The starting design is an antibody Fv that sits with the loops of both chains against a largely helical face of its target, an Hpt domain-containing protein from Mariprofundus sp. NF. All structures and binding outcomes here are computed predictions, not measurements.

Target: MREGVVAGMDSGLTTSALLDDEKLASLFTMIRAPGKREQLICAFESSGSEHVEKLKLAVAQNDREAFFKRLHSLKGSAGTMALCGLVAICSLREDDEHPLTVSQMSTCAKVVEEVYQHSCSLLRDYQKSSVL

Starting design: VH: EVKLVESGGGLVKPGGSLKLSCAASGFTLRSYDMSWVRQTADKRLEWVASIRKQGYPSYSGSVKGRFTISRDIARNILYLQMSSLRSEDTAMYYCARRSLYSGALEYWGQGTLVTVSA VL: DVVVTQTPLSLPVSLGDQASISCRSSQSLQFLNIGNNLEWYLQKPGQSPKLLIYKVSNRASGVPDRFSGSGSGTDFTLKISRVEAEDLGVYYCFQRIGFTGTFGGGTKLEIK

Predicted complex (target, then binder):
Amino acid sequence: MREGVVAGMDSGLTTSALLDDEKLASLFTMIRAPGKREQLICAFESSGSEHVEKLKLAVAQNDREAFFKRLHSLKGSAGTMALCGLVAICSLREDDEHPLTVSQMSTCAKVVEEVYQHSCSLLRDYQKSSVL
Amino acid sequence: EVKLVESGGGLVKPGGSLKLSCAASGFTLRSYDMSWVRQTADKRLEWVASIRKQGYPSYSGSVKGRFTISRDIARNILYLQMSSLRSEDTAMYYCARRSLYSGALEYWGQGTLVTVSA
Amino acid sequence: DVVVTQTPLSLPVSLGDQASISCRSSQSLQFLNIGNNLEWYLQKPGQSPKLLIYKVSNRASGVPDRFSGSGSGTDFTLKISRVEAEDLGVYYCFQRIGFTGTFGGGTKLEIK
């Protein structure tokens, strides 16, 4: 296991929750206005889609600085939405002594995109299951 | 006892469609991730598709856009809808239950044979 | 794409011998927070595959202790300390990658 992996995240992409239901419920409790929850989900989907596309572009351009910048941005957006699975996969540590290869960055981007898509579906299912 | 029984295989022409079923007993599909894995005549294994217990699918590149994994939770049946079939899709198709801890393919059915031939 | 290569393709042994099967991934996935989910499966003649090893080195329930898995990075090994007749068949490694994965090409363990 790599050092710096978030504690408690064990193979986070198998059967572990990608969404922290309690944390999201707390966030939505603080947001009372009708339609504001929808706006928040839409904002995440829009910004997250851009981050994923820019992440893939950074890989195609072999741009390490842009790659990690987009991971960090997506990590922040995911954290706001209680998307603990996406936070975990975006929590890569930079290691100047052992930098990621282009192939490893490409694999990371593919996994991030897949987890992002599942995360968006989970947010929408949570919204549908909430009686408004 | 965990048991998985595949059915619905058969002979189909290229471009055709087929829907495979996997009847599960001894557990509920609501609680487990499931996968389809196929084995070609040369004995190579290929992961085909997975569905998370929440119902969200993932597909291999070779089948994305042509195959759909789905479930009927009430009947406890996993499905694989196959469309635009090619000769390369000829294989024994297995369903498998994934481990809650590791994600490994811990229980496998006996398979159902799909033959795609002109 | 991650490619997984097994060697040898065929491994003839005598009963009681030690056997060693190699699995190599085209890239290390240890840098991801998904862990290293390298698995081993055995398909005996006429049967479906069965899980032997998960997470590189953990034996599945009911798997004898003569089976051991090891490795890290890109290089992984399955060892059988004393081959028995019931161990014959085709062995596959599987590199899980998030919700997806790639099988190796298989290694046939057979009697000399």

Numbering runs sequentially along each chain, and binder residues are marked heavy or light. Heavy CDR-H2 lies along the target helix bearing His118, Ser121, Leu122 and Asp125. Light CDR-L1 covers target Ile89, Leu92, Leu100 and Cys108. Between them, light Phe99 touches both the His118 helix and the target loop carrying Leu13 and Leu18.

Problem. In the first trial, heavy Tyr56 packs against target His118, Ser121, Leu122 and Asp125, hydrogen bonding to Asp125 and the Ser121 backbone. Is heavy Y56I a good idea or a bad idea for binding?

Solution. A good idea: predicted affinity rises, and this becomes the current lead. Isoleucine keeps only the packing on His118 and Ser121, while light Phe31 gains a backbone hydrogen bond to target Arg93. The local losses do not explain the gain; perhaps the smaller residue lets the whole binder settle differently.

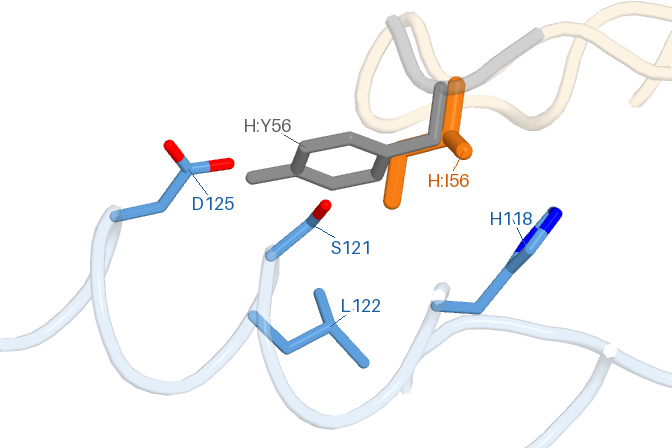
Heavy Y56I beside target His118, Ser121, Leu122 and Asp125, with the old side chain gray, the new one orange and the target's residues blue. Dashes in these pictures mark polar contacts in a single prediction; the description keeps to bonds found in a majority of the models.

Problem. Light Phe99, in CDR-L3, rests on target Leu13, Glu114, Val115 and His118. What does light F99H do to binding?

Solution. It severely impairs predicted binding and is discarded. No reliable pose emerges. A smaller, more polar ring probably suits the greasy leucine and valine poorly.

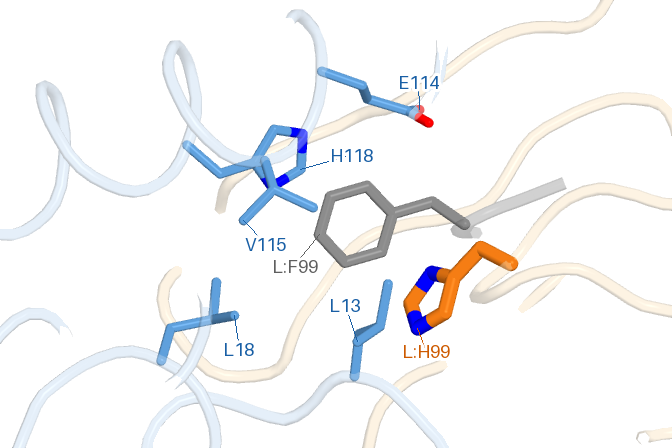
Light F99H with target Leu13, Leu18, Glu114, Val115 and His118.

Problem. Heavy Gly103, in CDR-H3, just grazes target Gly12. What happens if we go with heavy G103T?

Solution. Predicted binding gets weaker, so glycine stays. The variant has no dependable pose. A side chain may crowd the target loop or restrict a backbone shape that glycine allows.

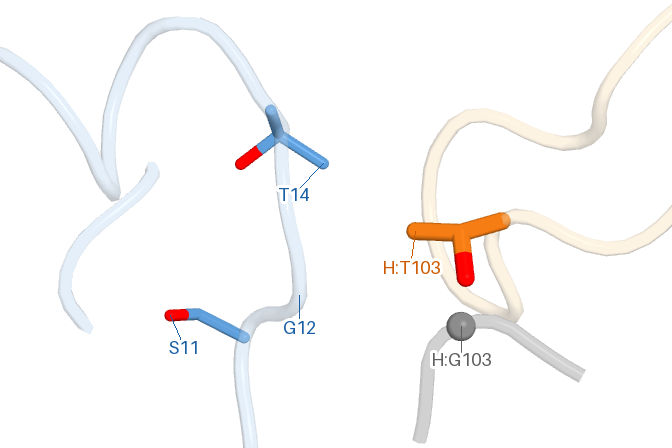
Heavy G103T near target Ser11, Gly12 and Thr14.

Problem. Heavy Gln54, in CDR-H2, hydrogen bonds to target Thr15 and packs on it and Leu122. Heavy Q54R: good idea or bad?

Solution. Bad; predicted binding drops, and the swap is left behind. The binder cannot be placed with confidence. A long, charged side chain may sit badly against Leu122, especially with heavy Arg52 and Lys53 already supplying positive charge.

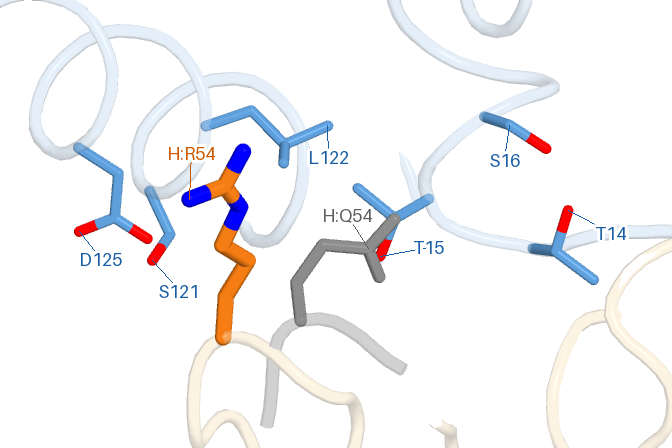
Heavy Q54R near target Thr15, Ser16, Leu122 and Asp125.

Problem. Heavy Gln54 still touches target Thr15 and Leu122, while heavy Arg52 packs on target His118 and hydrogen bonds to the Leu13 backbone. How does heavy R52A+Q54Y affect binding?

Solution. It enhances predicted binding, and both swaps enter the current lead. Heavy Ala52 makes little contact, but heavy Tyr54 spreads across target Thr15, His118, Ser121, Leu122 and Asp125, hydrogen bonding to His118. Heavy Asp33 now bonds to Thr15 and light Arg96 to the Leu13 backbone, though CDR-L1 loses backbone bonds. Removing arginine may make room for the ring, but this trial cannot divide the credit.

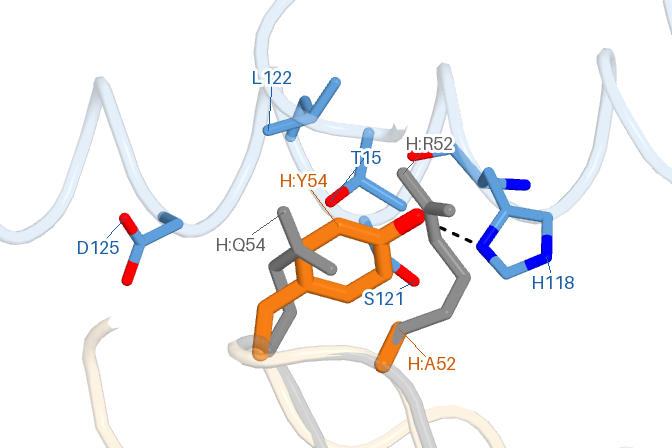
Heavy R52A+Q54Y with target Thr15, His118, Ser121, Leu122 and Asp125.

Problem. Heavy Arg30, in CDR-H1, has no lasting contact with the target. What happens with heavy R30K?

Solution. Nothing really; predicted binding is roughly unchanged, and arginine stays. Lysine makes no lasting contact either, so trading one positive residue for another probably matters little in this pose.

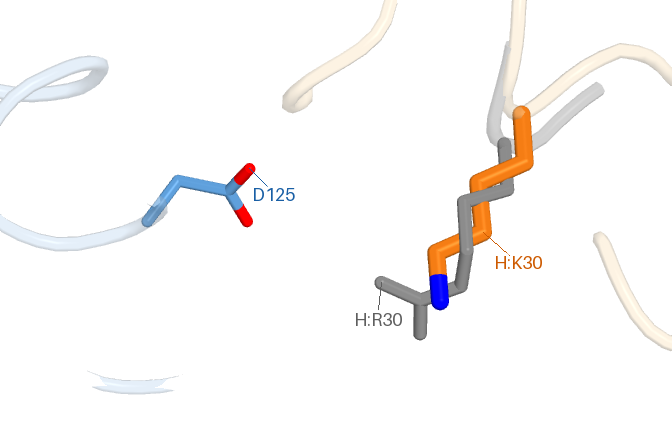
Heavy R30K near target Asp125.

Problem. Heavy Ser58 brushes target Glu114 and His118, and light Leu29 brushes target Thr107. Is heavy S58R + light L29W a good idea?

Solution. A bad one: predicted binding drops sharply, and neither swap is kept. Heavy Arg58 hydrogen bonds to target Gln117 and light Trp29 packs on Thr107, but the pose shifts. Light Gln27 loses target Ser103, light Phe31 loses Cys108, and light Phe99 loses Thr15. The added bulk, at either site or both, seems to displace existing contacts.

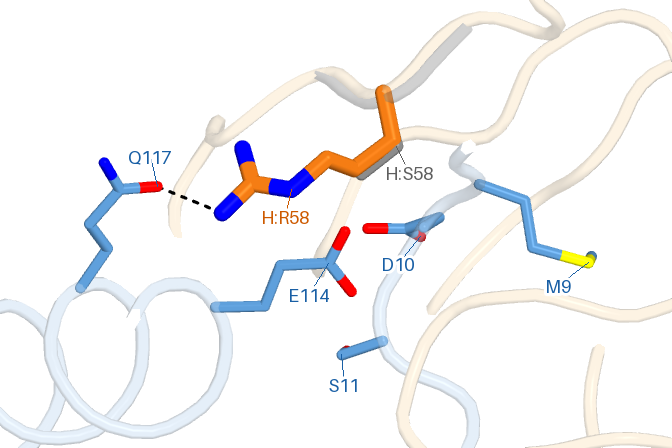
Heavy S58R with target Asp10, Ser11, Glu114 and Gln117.

Problem. Light Phe99 now packs on target Leu13, Thr14, Thr15, Leu18, Glu114 and His118, and its backbone hydrogen bonds to Glu114. What does light F99L do to binding?

Solution. It greatly impairs predicted binding and is dropped, with no trustworthy pose. Leucine is hydrophobic and histidine aromatic, yet neither substitutes. The site appears to need a ring that is both broad and nonpolar.

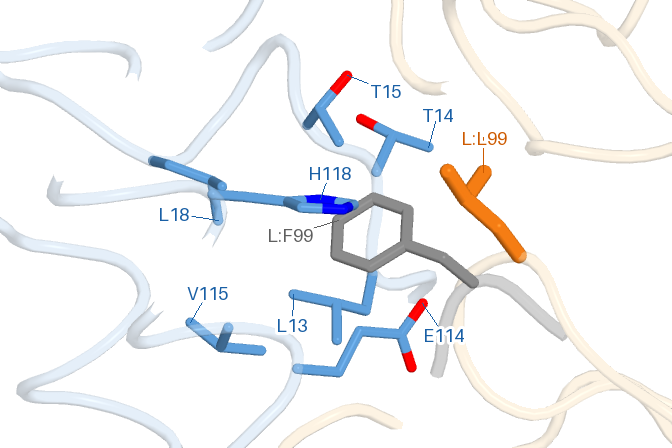
Light F99L among target Leu13, Thr15, Leu18, Glu114 and His118.

Problem. Heavy Tyr54 covers target Thr15, His118, Ser121, Leu122 and Asp125, with hydrogen bonding to His118. What happens if we go with heavy Y54T?

Solution. Predicted binding barely moves, and the current lead keeps tyrosine. Threonine still bonds to His118 and packs on Ser121 and Leu122, adding a bond from its backbone to Ser121. Heavy Ile56 picks up target Gln117, while light Phe99 loses Leu18. Modest packing with an uncharged hydrogen-bonding group apparently suffices here.

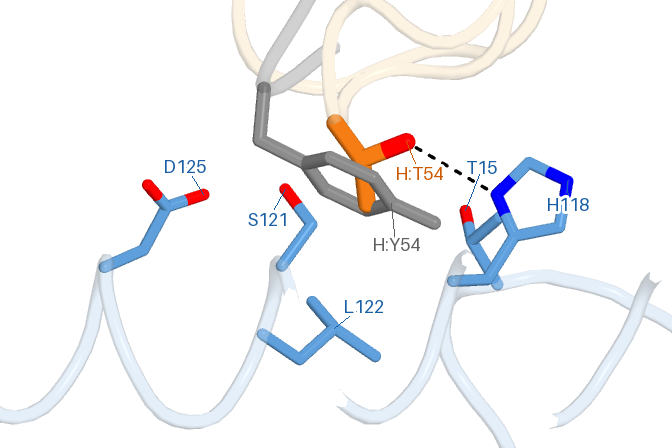
Heavy Y54T with target Thr15, His118, Ser121, Leu122 and Asp125.

Problem. Heavy Tyr101 packs on target Ser11, and light Phe99 spans the target's Leu13 loop and His118 helix. Heavy Y101A + light F99Y: good idea or bad?

Solution. Bad; predicted binding falls, so neither is carried forward. Heavy Ala101 hardly reaches Ser11. Light Tyr99 hydrogen bonds to target Thr15 but gives up packing on Thr14, Thr15 and Leu18, and light Arg96 loses the Leu13 backbone. The hydroxyl may unseat the ring, though the lost heavy tyrosine could also be responsible.

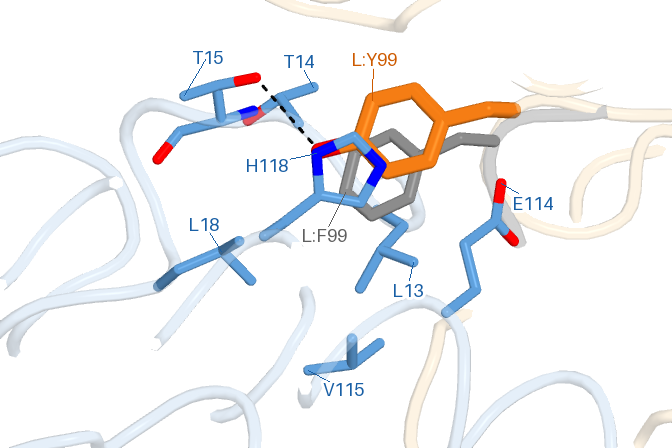
Light F99Y among target Leu13, Thr15, Leu18, Glu114 and His118.

Problem. Light Phe31 packs on target Leu92, Leu100, Gln104 and Cys108, and light Leu32 also touches Cys108. How does light F31N+L32H affect binding?

Solution. Predicted binding suffers badly, and the pair is rejected. No convincing pose is found. Polar residues probably cover this hydrophobic patch poorly, although we cannot tell which swap costs more.

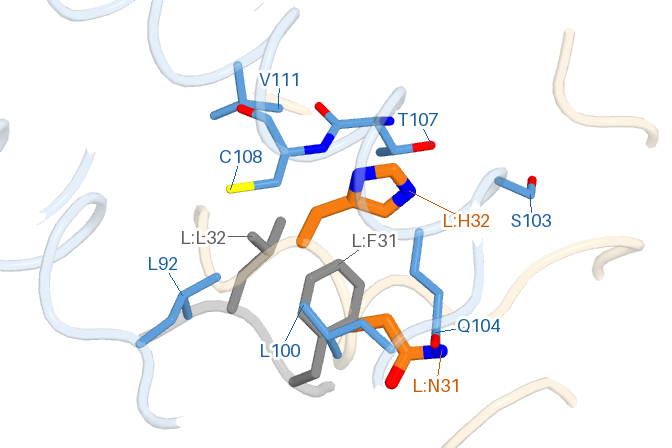
Light F31N+L32H with target Leu92, Leu100, Gln104 and Cys108.

Problem. Light Asn33 hydrogen bonds to the target Ser91 backbone, and light Ile97 lightly touches target Thr107, Val111 and Glu114. What happens with light N33L+I97G?

Solution. Predicted binding gets much weaker, leaving the current lead in place. Light Leu33 packs on Ser91 without the hydrogen bond, and light Gly97 only grazes Glu114. Light Phe31 also loses target Cys108, and light Phe99 loses Leu18. The missing polar anchor, a looser CDR-L3, or both may be to blame.

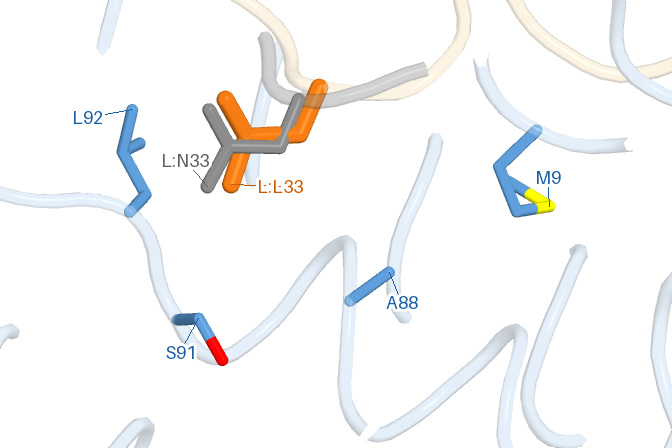
Light N33L near target Met9, Ala88, Ser91 and Leu92.

Problem. Heavy Ile56 packs on target His118 and Ser121. Is heavy I56Y, which restores the starting residue, a good idea or a bad idea?

Solution. A very good one: predicted affinity rises sharply, giving a new current lead. Tyrosine adds packing on target Gln117. Heavy Arg30 gains a salt bridge to Asp125 and a hydrogen bond to Ser129, and light Gln27 packs on Thr107, though heavy Tyr54 loses its bond to the His118 backbone and light Phe31 loses Cys108. Why the opposite preference from the first trial? Heavy Ala52 and Tyr54 have arrived since. With heavy Tyr54 covering Leu122 and Asp125, the restored ring lies toward Gln117, where it plausibly complements its neighbour.

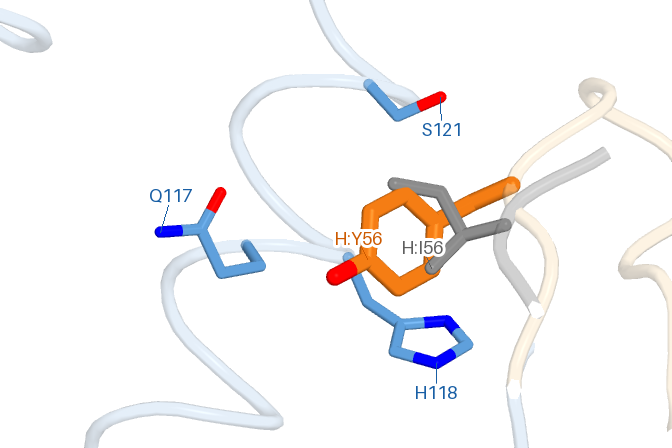
Heavy I56Y with target Gln117, His118 and Ser121.

Problem. Heavy Gly103 now skims target Thr14. What does heavy G103E do to binding?

Solution. It impairs predicted binding, so glycine remains. Glutamate packs on Thr14 and light Asn33 gains a backbone bond to target Leu13, but hydrogen bonds vanish between heavy Lys53 and Ser16, light Ile34 and Leu13, and light Lys55 and Ser11. As with threonine, a side chain here seems to disturb the fit against the target loop.

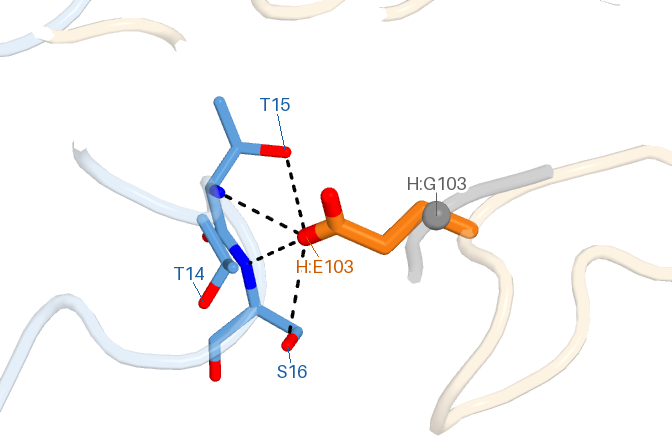
Heavy G103E near target Thr14, Thr15 and Ser16.

Problem. Light Leu32 packs on target Ile89 and Cys108. What happens if we go with light L32I?

Solution. Predicted binding is about the same, and leucine is retained. Isoleucine keeps Ile89 and trades Cys108 for Thr107, while light Lys55 loses its bond to the target Ser11 backbone. Hydrophobic character probably matters more here than exact branching.

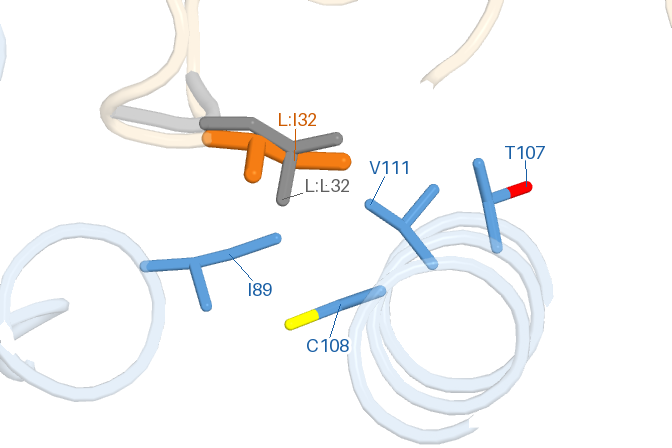
Light L32I with target Ile89, Thr107, Cys108 and Val111.

Problem. Heavy Ser58 has no persistent target contact, while light Phe99 packs on target Leu13, Thr14, Thr15, Leu18, Glu114, Val115 and His118. Heavy S58K + light F99V: good idea or bad?

Solution. Bad; predicted binding drops steeply, and both swaps are set aside. No pose is credible. Valine is likely too small to span the site, consistent with the leucine result, but the lysine may contribute too.

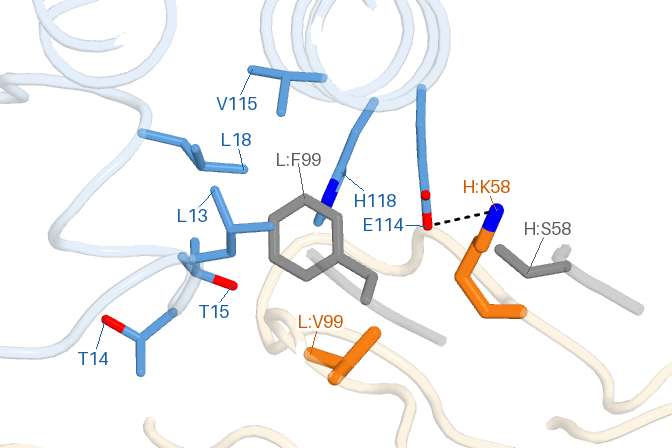
Heavy S58K + light F99V, with target Leu13, Leu18, Glu114, Val115 and His118.

The best design overall comes from trial 13 and differs from the start only by heavy R52A+Q54Y. It has a confidently modelled interface and is predicted to bind far better than the starting design.

Final design: VH: EVKLVESGGGLVKPGGSLKLSCAASGFTLRSYDMSWVRQTADKRLEWVASIAKYGYPSYSGSVKGRFTISRDIARNILYLQMSSLRSEDTAMYYCARRSLYSGALEYWGQGTLVTVSA VL: DVVVTQTPLSLPVSLGDQASISCRSSQSLQFLNIGNNLEWYLQKPGQSPKLLIYKVSNRASGVPDRFSGSGSGTDFTLKISRVEAEDLGVYYCFQRIGFTGTFGGGTKLEIK

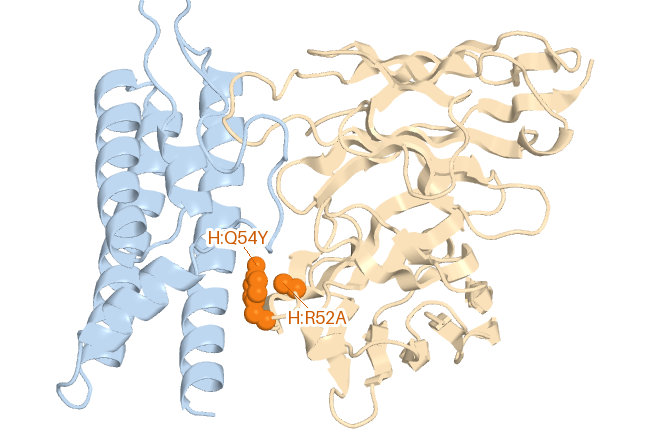
The whole final complex, with the target pale blue, the binder pale orange and the side chains that differ from the start as orange spheres.

What does this target want? The predictions favor phenylalanine at light 99, bridging the target's Leu13 loop and His118 helix; every design that replaces it fares worse. They favor hydrophobic cover from light Phe31 and a leucine or isoleucine at light 32 over the patch around target Ile89, Leu92, Leu100 and Cys108, with light Asn33 bonding to the nearby backbone.

Along the His118 helix, they favor heavy Ala52 together with an uncharged residue at heavy 54 that both packs and hydrogen bonds. Tyrosine and threonine perform alike there when heavy 56 is isoleucine. Once heavy Ala52 and Tyr54 are present, tyrosine is strongly preferred at heavy 56, and heavy Arg30 reaches target Asp125.

Finally, the predictions favor keeping glycine at heavy 103 and preserving the hydrogen bonds to the target loop from Ser11 to Ser16. They argue against arginine at heavy 54 and, less certainly because the swaps come in pairs, against polar residues at light 31 and 32 together, stripping light Asn33 and Ile97, or extra bulk at heavy 58 and light 29.